Target, a stress-response A/B barrel domain-containing protein from Lewinella sp. 4G2: MIHTVYFWLKEELTEAERSNFVAGASALATAPTVLHFYGGGPAPTEERDVTDHSFDYSIHLHFASVPDQKLYQDDPVHLKFVEEQAHKFATVKVFDSLA

Starting antibody Fv: VH: QVQLVESGGGVVQPGRSLRLSCAASGFDMRWFEMHWVRQAPGKGLEWVALITMKGANKYYSDSVKGRFTISRDNSKNTLYLQLKSLRPDDTAVYYCVGEDYFAPPGERFHWGQGTLVTVSS VL: DIQMTQSPSSLSASIGDRVTITCRASRHISSDLNWYQHKPGRAPKLLIYEASSLAAGVPSRFSGSGSGTDFTFTISSLQPEDFATYYCQQYNSRLLAFGGGTKVDIK

Computed backbone of the complex, before any changes:
Amino acid sequence: MIHTVYFWLKEELTEAERSNFVAGASALATAPTVLHFYGGGPAPTEERDVTDHSFDYSIHLHFASVPDQKLYQDDPVHLKFVEEQAHKFATVKVFDSLA
Amino acid sequence: QVQLVESGGGVVQPGRSLRLSCAASGFDMRWFEMHWVRQAPGKGLEWVALITMKGANKYYSDSVKGRFTISRDNSKNTLYLQLKSLRPDDTAVYYCVGEDYFAPPGERFHWGQGTLVTVSS
Amino acid sequence: DIQMTQSPSSLSASIGDRVTITCRASRHISSDLNWYQHKPGRAPKLLIYEASSLAAGVPSRFSGSGSGTDFTFTISSLQPEDFATYYCQQYNSRLLAFGGGTKVDIK
């Protein structure tokens, strides 16, 4: 199961606040049920009608099961991320898929 | 349905203390930043305080800093405001306000109906 | 902290009048601005969110515009139920701030 999140951050954030967000997001890899973690900004691929490079950062988390993603949601590592970073979000989109 | 209900308002003398409560129902408050907002008679809305989702950080307006303490108990789905060293200009309706960073923009803020605090000698 | 300057503080108008209220933020807040209607004894009611979007169930005579620092709220044709106090509120910063309010009274 792959939990994918795209973040659009507030335009007014400083570079220090943006760097702190990236560090906070990277720490999510340490939550107990996360098997694999990838994080990054938009890649410089060709602009097409179906591409959306407008997000600021994305995270991609692999869980063994839907229940393991639920345990992640309630984990102290995830709660710390939300507490410290959620006020920076302009828009958030979540895509959960079977894999 | 999201619902916030304040309680604990009343008439108190200057210098005294009062504790306000806000009971949340229909949602899990731990995913919300929580605020208190007040309106004194004949005055506008004034932001008072904020507590973060886990309660790790608390922020106050200058008018109440050092006198008011915001707190939360997420296991009871309840927000608190401890009002100490009350002054006549603290007389106001106090609103509990929830902020949901994950909701659609038109559903970001949820308001209680308020509780009246009157500080008079 | 962000300061919100709202004008006018009060106005008198007749039913059918066009009413315009402005807010200015002390720094750029994108479109992170709500407009509320507030009547005594009730919680503030959301009318406009994201500076220009009409809230669910709100009549189309209410509108908002602007971004950045300068924002405008308009009632195109004032109705009897529109006599109230109106507030702008920014949420770009987690330290919320409200405009001083505009009391709309019958002329």

The site combines a helical stretch from Asp74 to His87, a loop and strand from Phe89 to Val92, and a charged loop, Lys10 to Glu12. VH covers the helical part, while VL mainly faces the charged loop. Numbering is sequential along each chain; antibody residues are marked VH or VL, and unmarked residues are the target's. All structures and outcomes here are computed, not measured.

## Mutant 1

If we introduce VH R30S/A56M and VL R27K/Y91V, we see far looser predicted binding than at the start. VH Ser30 is too short and lacks the charge to replace the arginine's salt bridge to Asp74, but with no reliable pose the cause stays open.

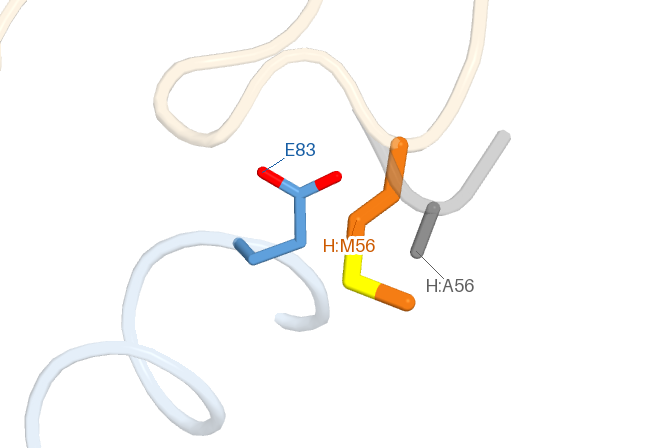
VH A56M beside Glu83, with the old side chain gray, the new one orange and the target blue. Each close-up shows one of several predicted models, with close polar atoms joined by dashes; the text counts only contacts that most of the models share.

## Mutant 2

The computed verdict on VH T52S is detrimental. Serine keeps the hydrogen bond to Glu83 but stops packing against it, suggesting that threonine's methyl group helps here. VL His28 also loses its packing on Glu12.

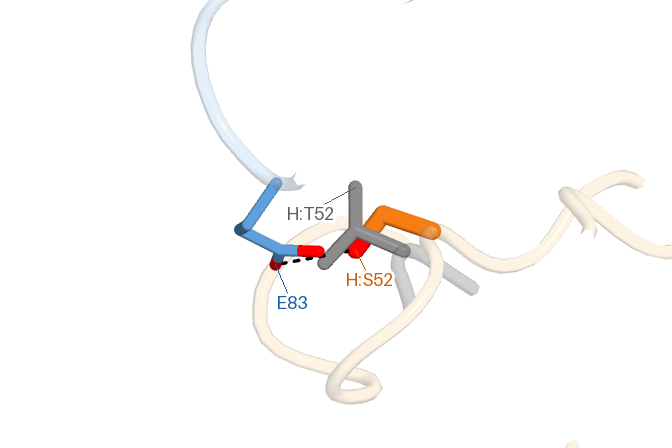
VH T52S beside Glu83.

## Mutant 3

The binder bearing VH T52A and VL D32Y/N92R/R94Y is predicted to badly underperform the current lead, still the starting Fv. The substitutions replace side chains that hydrogen-bond to Glu83, Glu12 and His87, though no dependable pose emerges to show which matters.

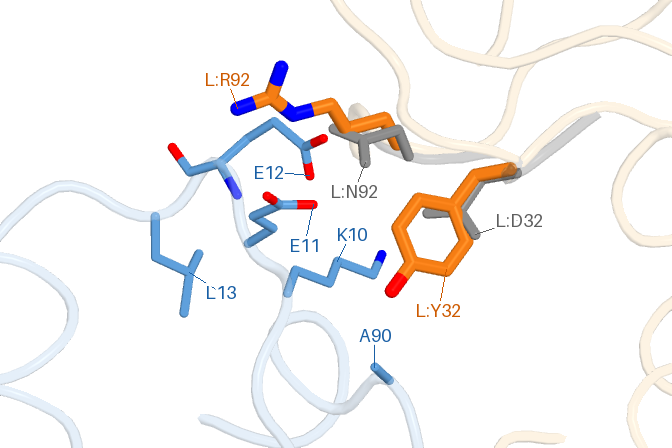
VL N92R/D32Y laid onto the earlier pose, near Lys10, Glu11, Glu12 and Ala90.

## Mutant 4

Predicted affinity following VH K54L turns out higher, making this the current lead. Both residues pack against Leu79 and Glu83 and hydrogen-bond to Glu83 through the backbone. With the contacts unchanged, my inference is that leucine better suits greasy Leu79 and avoids placing a positive charge near Lys80.

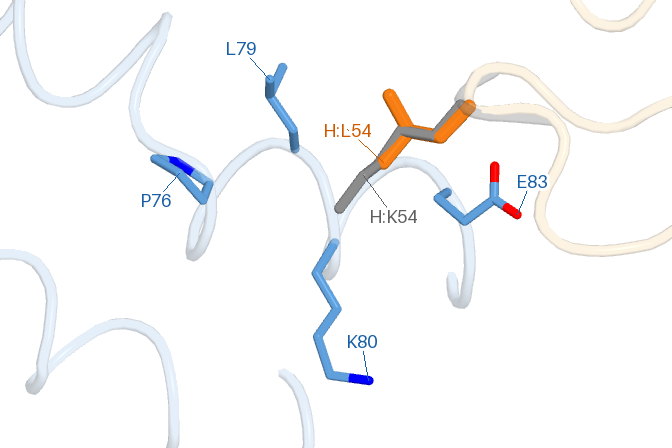
VH K54L with Leu79, Lys80 and Glu83.

## Mutant 5

For VH L54I/F102R/R108S and VL S30K, the predicted change in binding is a large decrease. There is no trustworthy pose to read. One suspect is VH Arg102, which puts a charge where phenylalanine sits against hydrophobic Val82 and Phe89.

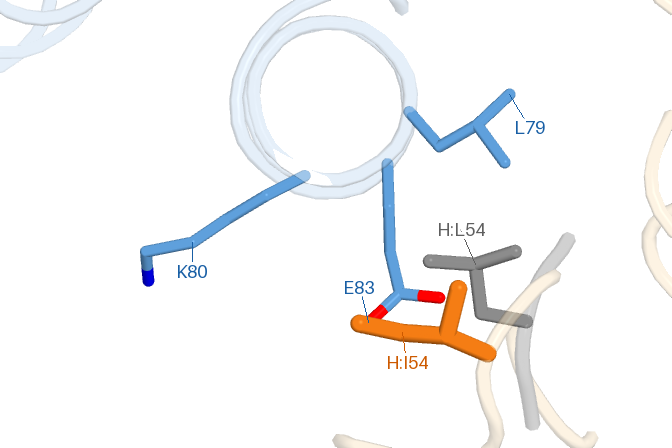
VH L54I with Leu79, Lys80 and Glu83.

## Mutant 6

With VH R30K, we see steady predicted binding. Lysine, also long and positive, keeps the salt bridge to Asp74. The current lead retains arginine.

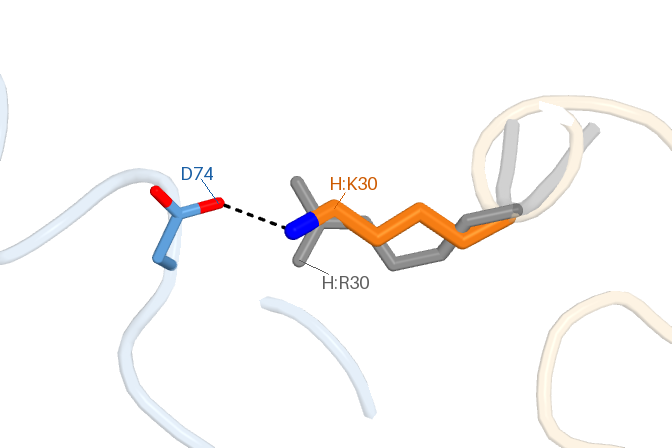
VH R30K beside Asp74.

## Mutant 7

VH R30H/T52K/R108E with VL R94S is computed to be severely detrimental. The side chains that bond to Asp74, Glu83 and His87 all change together, and the pose is too uncertain to single one out.

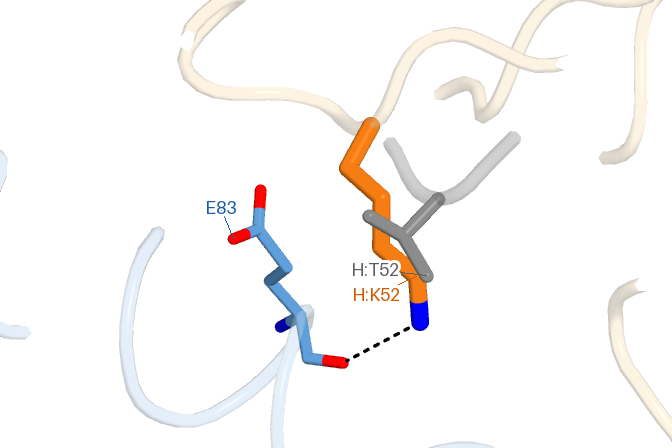
VH T52K beside Glu83.

## Mutant 8

The binder bearing VH W31L/M53P/A56K and VL D32M is predicted to outperform the current lead, and replaces it.

VH Leu31 keeps only Val82 from the tryptophan's contacts with His78, Leu79 and Val82, while neighboring VH Arg30 now packs on Leu79. VH Pro53 lies against Val82 and Glu83. It and VH Lys56 both give up backbone hydrogen bonds to Glu83, though the lysine still packs there, and VH Thr52 stops packing on that glutamate.

VL Asp32 only grazes Lys10, whereas methionine packs on Lys10 and Ala90, plausibly a better use of a flexible nonpolar chain beside this acidic loop. VH Arg108 gains a hydrogen bond to the Phe89 backbone. On the other side of the ledger, VH Asp28 comes close to like-charged Asp74, VL His28 stops packing on Glu12, and VL Tyr91 loses its backbone bond to Lys10. No substitution can be credited alone.

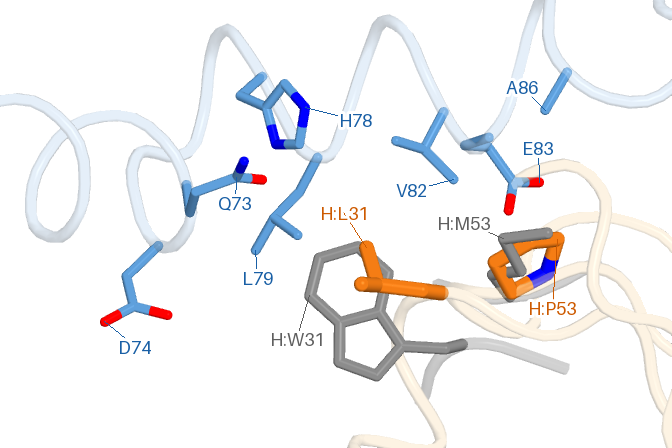
VH W31L/M53P with His78, Leu79, Val82 and Glu83.

## Mutant 9

Modelled affinity after VH L31M/P53S/L54F/G55Q is much lower. VH Met31 reaches His78, VH Phe54 keeps the leucine's contacts, and VH Lys56 gains a salt bridge to Glu84. However, VH Ser53 trades proline's packing for a backbone hydrogen bond to Glu83, and VH Arg30 leaves Leu79. The lost packing may outweigh the gains.

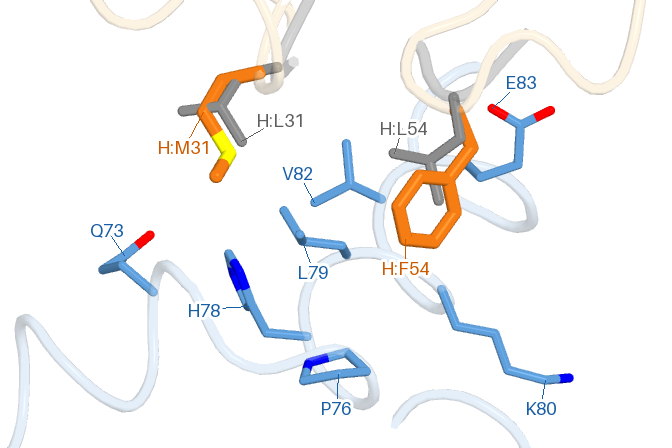
VH L54F/L31M with His78, Leu79, Val82 and Glu83.

## Mutant 10

For VH R30Q/G106S and VL M32L/N92E, predicted binding shows no real change. VH Gln30 hydrogen-bonds to Asp74 and still packs on Leu79, so the salt bridge looks replaceable in this combination. VL Leu32 loses Ala90, and VL Glu92 packs on Glu12 instead of hydrogen-bonding to it. Gains elsewhere, including VH Pro105 against Thr91, may compensate. The current lead stays.

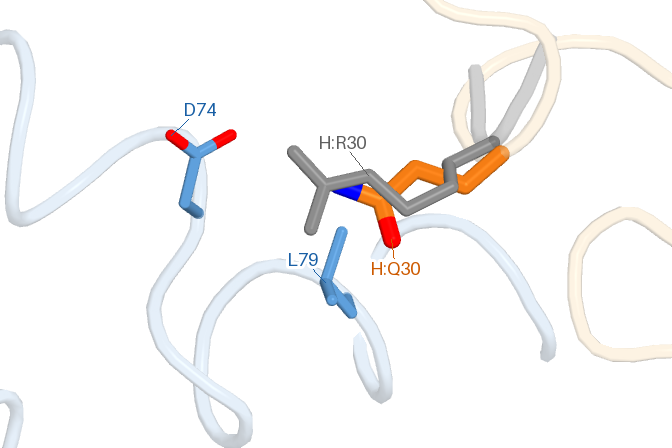
VH R30Q with Asp74 and Leu79.

## Mutant 11

If we introduce VH L31S/F102L and VL S30E/M32Y, expected binding is far looser. The smaller VH side chains both largely let go of Val82, and VL Glu30 brings a negative charge up to Glu11 and Glu12. Either could be costly. VL Tyr32 preserves the methionine's contacts.

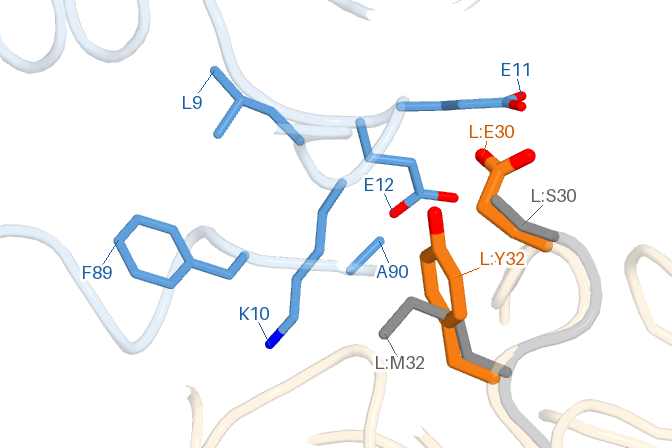
VL M32Y/S30E with Lys10, Glu11, Glu12 and Ala90.

## Mutant 12

The computed verdict on VH L31V/L54I/G55Q with VL N92E is strongly detrimental. VH Val31 only brushes Val82, and VH Ile54 loses Leu79, so these beta-branched residues may fit the helix less well than leucine. VL Glu92 again forfeits the hydrogen bond to Glu12, a loss tolerated in mutant 10.

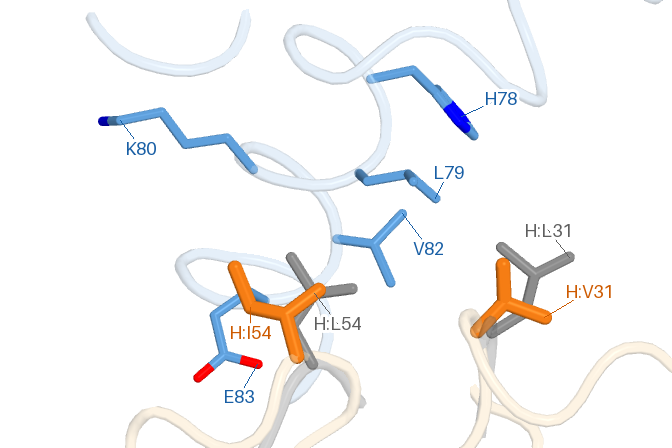
VH L54I/L31V with Leu79, Val82 and Glu83.

## Mutant 13

The binder bearing VH Y101T/F102Y/P105S/R108V is predicted to fall far short of the current lead. VH Tyr102 keeps its packing and adds Val92 and a hydrogen bond to His78. But VH Thr101 no longer reaches His87, and VH Val108 cannot make arginine's hydrogen bonds to the backbone of Phe89 and Ala90. Those losses probably dominate, even with the positive charge near Lys10 removed.

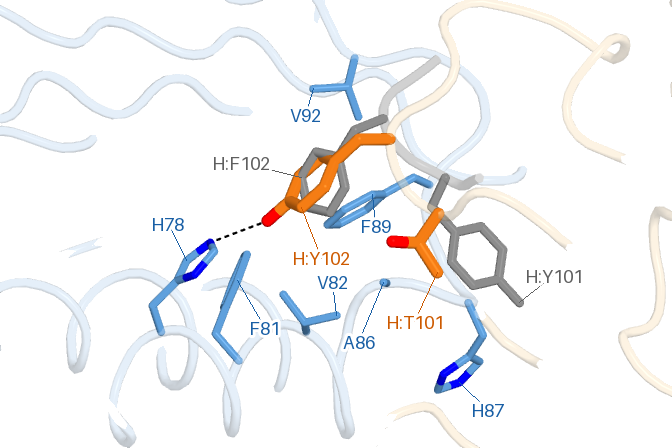
VH F102Y/Y101T with His78, Val82, Ala86, His87, Phe89 and Val92.

## Mutant 14

Predicted affinity following VH Y101R turns out lower. Arginine packs against Ala86 and His87 just as tyrosine does, so the contacts don't explain it. A rigid, neutral ring may simply suit this surface better.

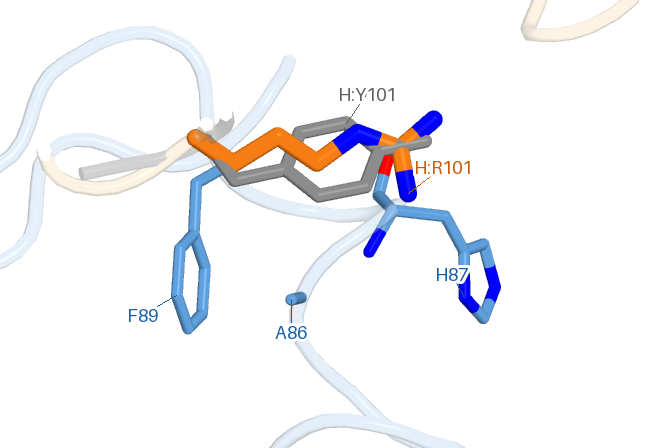
VH Y101R with Ala86, His87 and Phe89.

## Mutant 15

For VH L31V/L54I/G55S and VL N92L, the predicted change is a large decrease in binding. This time VH Val31 and VH Ile54 keep the leucines' contacts, so lost contact cannot be the whole story for that pair. VL Leu92 swaps the Glu12 hydrogen bond for packing on Lys10 and Glu12. Replacing VH Gly55 may strain the loop, but the contacts give no clear answer.

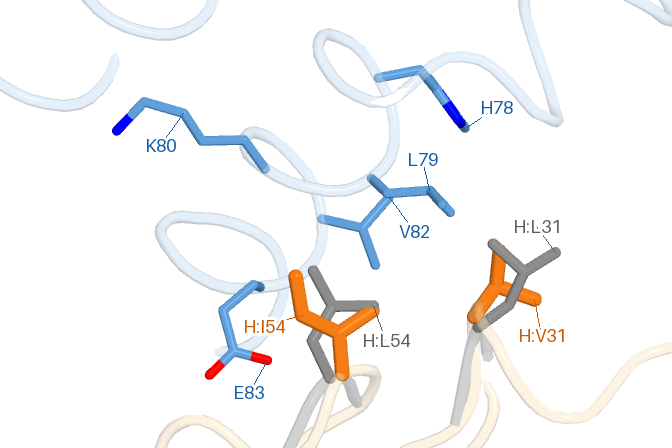
VH L54I/L31V with Leu79, Val82 and Glu83.

## Mutant 16

With VH R30K/L54N/F102W and VL R94Q, we see much looser predicted binding, in a different pose. VH Lys30 and VH Asn54 have no stable contact, VH Trp102 lands on Thr30, and VL Gln94 moves from His87 to Ala16 and Ser19. Since VH R30K was harmless alone in an earlier background, I suspect the others, perhaps polar asparagine at Leu79 or bulky tryptophan between Val82 and Phe89.

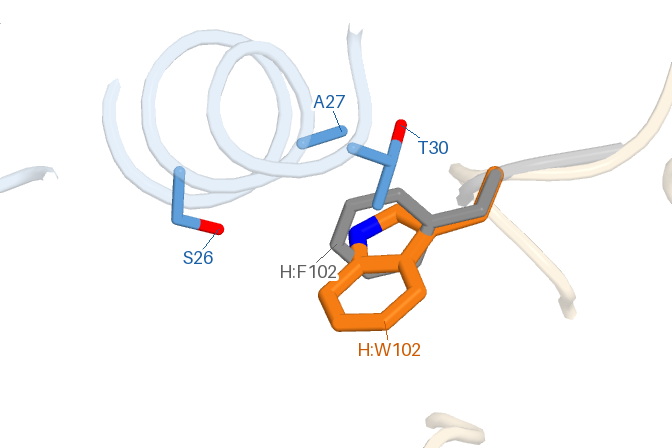
VH F102W near Ser26, Ala27 and Thr30, with the old binder laid onto the new pose.

## Mutant 17

VH P53T/L54F/Y101N with VL M32Y is computed to be highly detrimental. VH Thr53 gains hydrogen bonds to Glu83, and VL Tyr32 bonds to the Glu11 backbone. Yet packing is lost from VH position 53 to Val82, VH position 54 to Glu83, VH position 101 to His87 and VH Arg30 to Leu79. As in mutant 9, polar gains seem not to repay it.

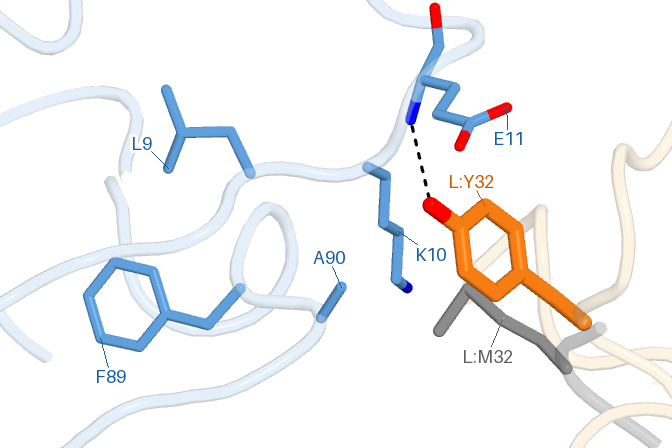
VL M32Y with Lys10, Glu11 and Ala90.

## What the target wants

The best design is mutant 8, carrying VH W31L/M53P/K54L/A56K and VL D32M. It has a confidently modelled interface and is predicted to bind far better than the start.

Final sequence: VH: QVQLVESGGGVVQPGRSLRLSCAASGFDMRLFEMHWVRQAPGKGLEWVALITPLGKNKYYSDSVKGRFTISRDNSKNTLYLQLKSLRPDDTAVYYCVGEDYFAPPGERFHWGQGTLVTVSS VL: DIQMTQSPSSLSASIGDRVTITCRASRHISSMLNWYQHKPGRAPKLLIYEASSLAAGVPSRFSGSGSGTDFTFTISSLQPEDFATYYCQQYNSRLLAFGGGTKVDIK

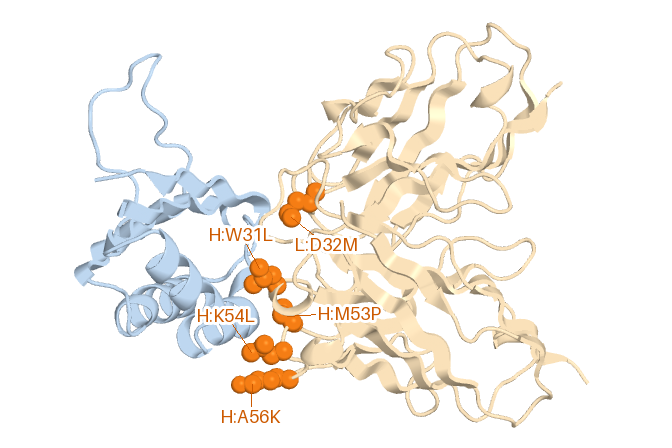
The final complex, target pale blue and binder pale orange, with side chains that differ from the start as orange spheres.

The predictions favor nonpolar cover over Leu79 and Val82, supplied by VH Leu31, VH Pro53, VH Leu54 and VH Phe102. Single substitutions support leucine over lysine at VH 54, threonine over serine at VH 52 beside Glu83, and tyrosine over arginine at VH 101 against Ala86 and His87. VH 30 is more forgiving, accepting arginine, lysine or, in combination, glutamine as a partner for Asp74.

Evidence elsewhere comes from combined substitutions. It favors methionine or perhaps leucine at VL 32 against Lys10, and keeping VH Arg108 for the strand backbone, VL Arg94 at His87 and VH Gly55 in its loop. The predictions argue against shrinking the side chains on Val82, trading packing for extra hydrogen bonds, or placing an acid at VL 30 beside Glu11 and Glu12.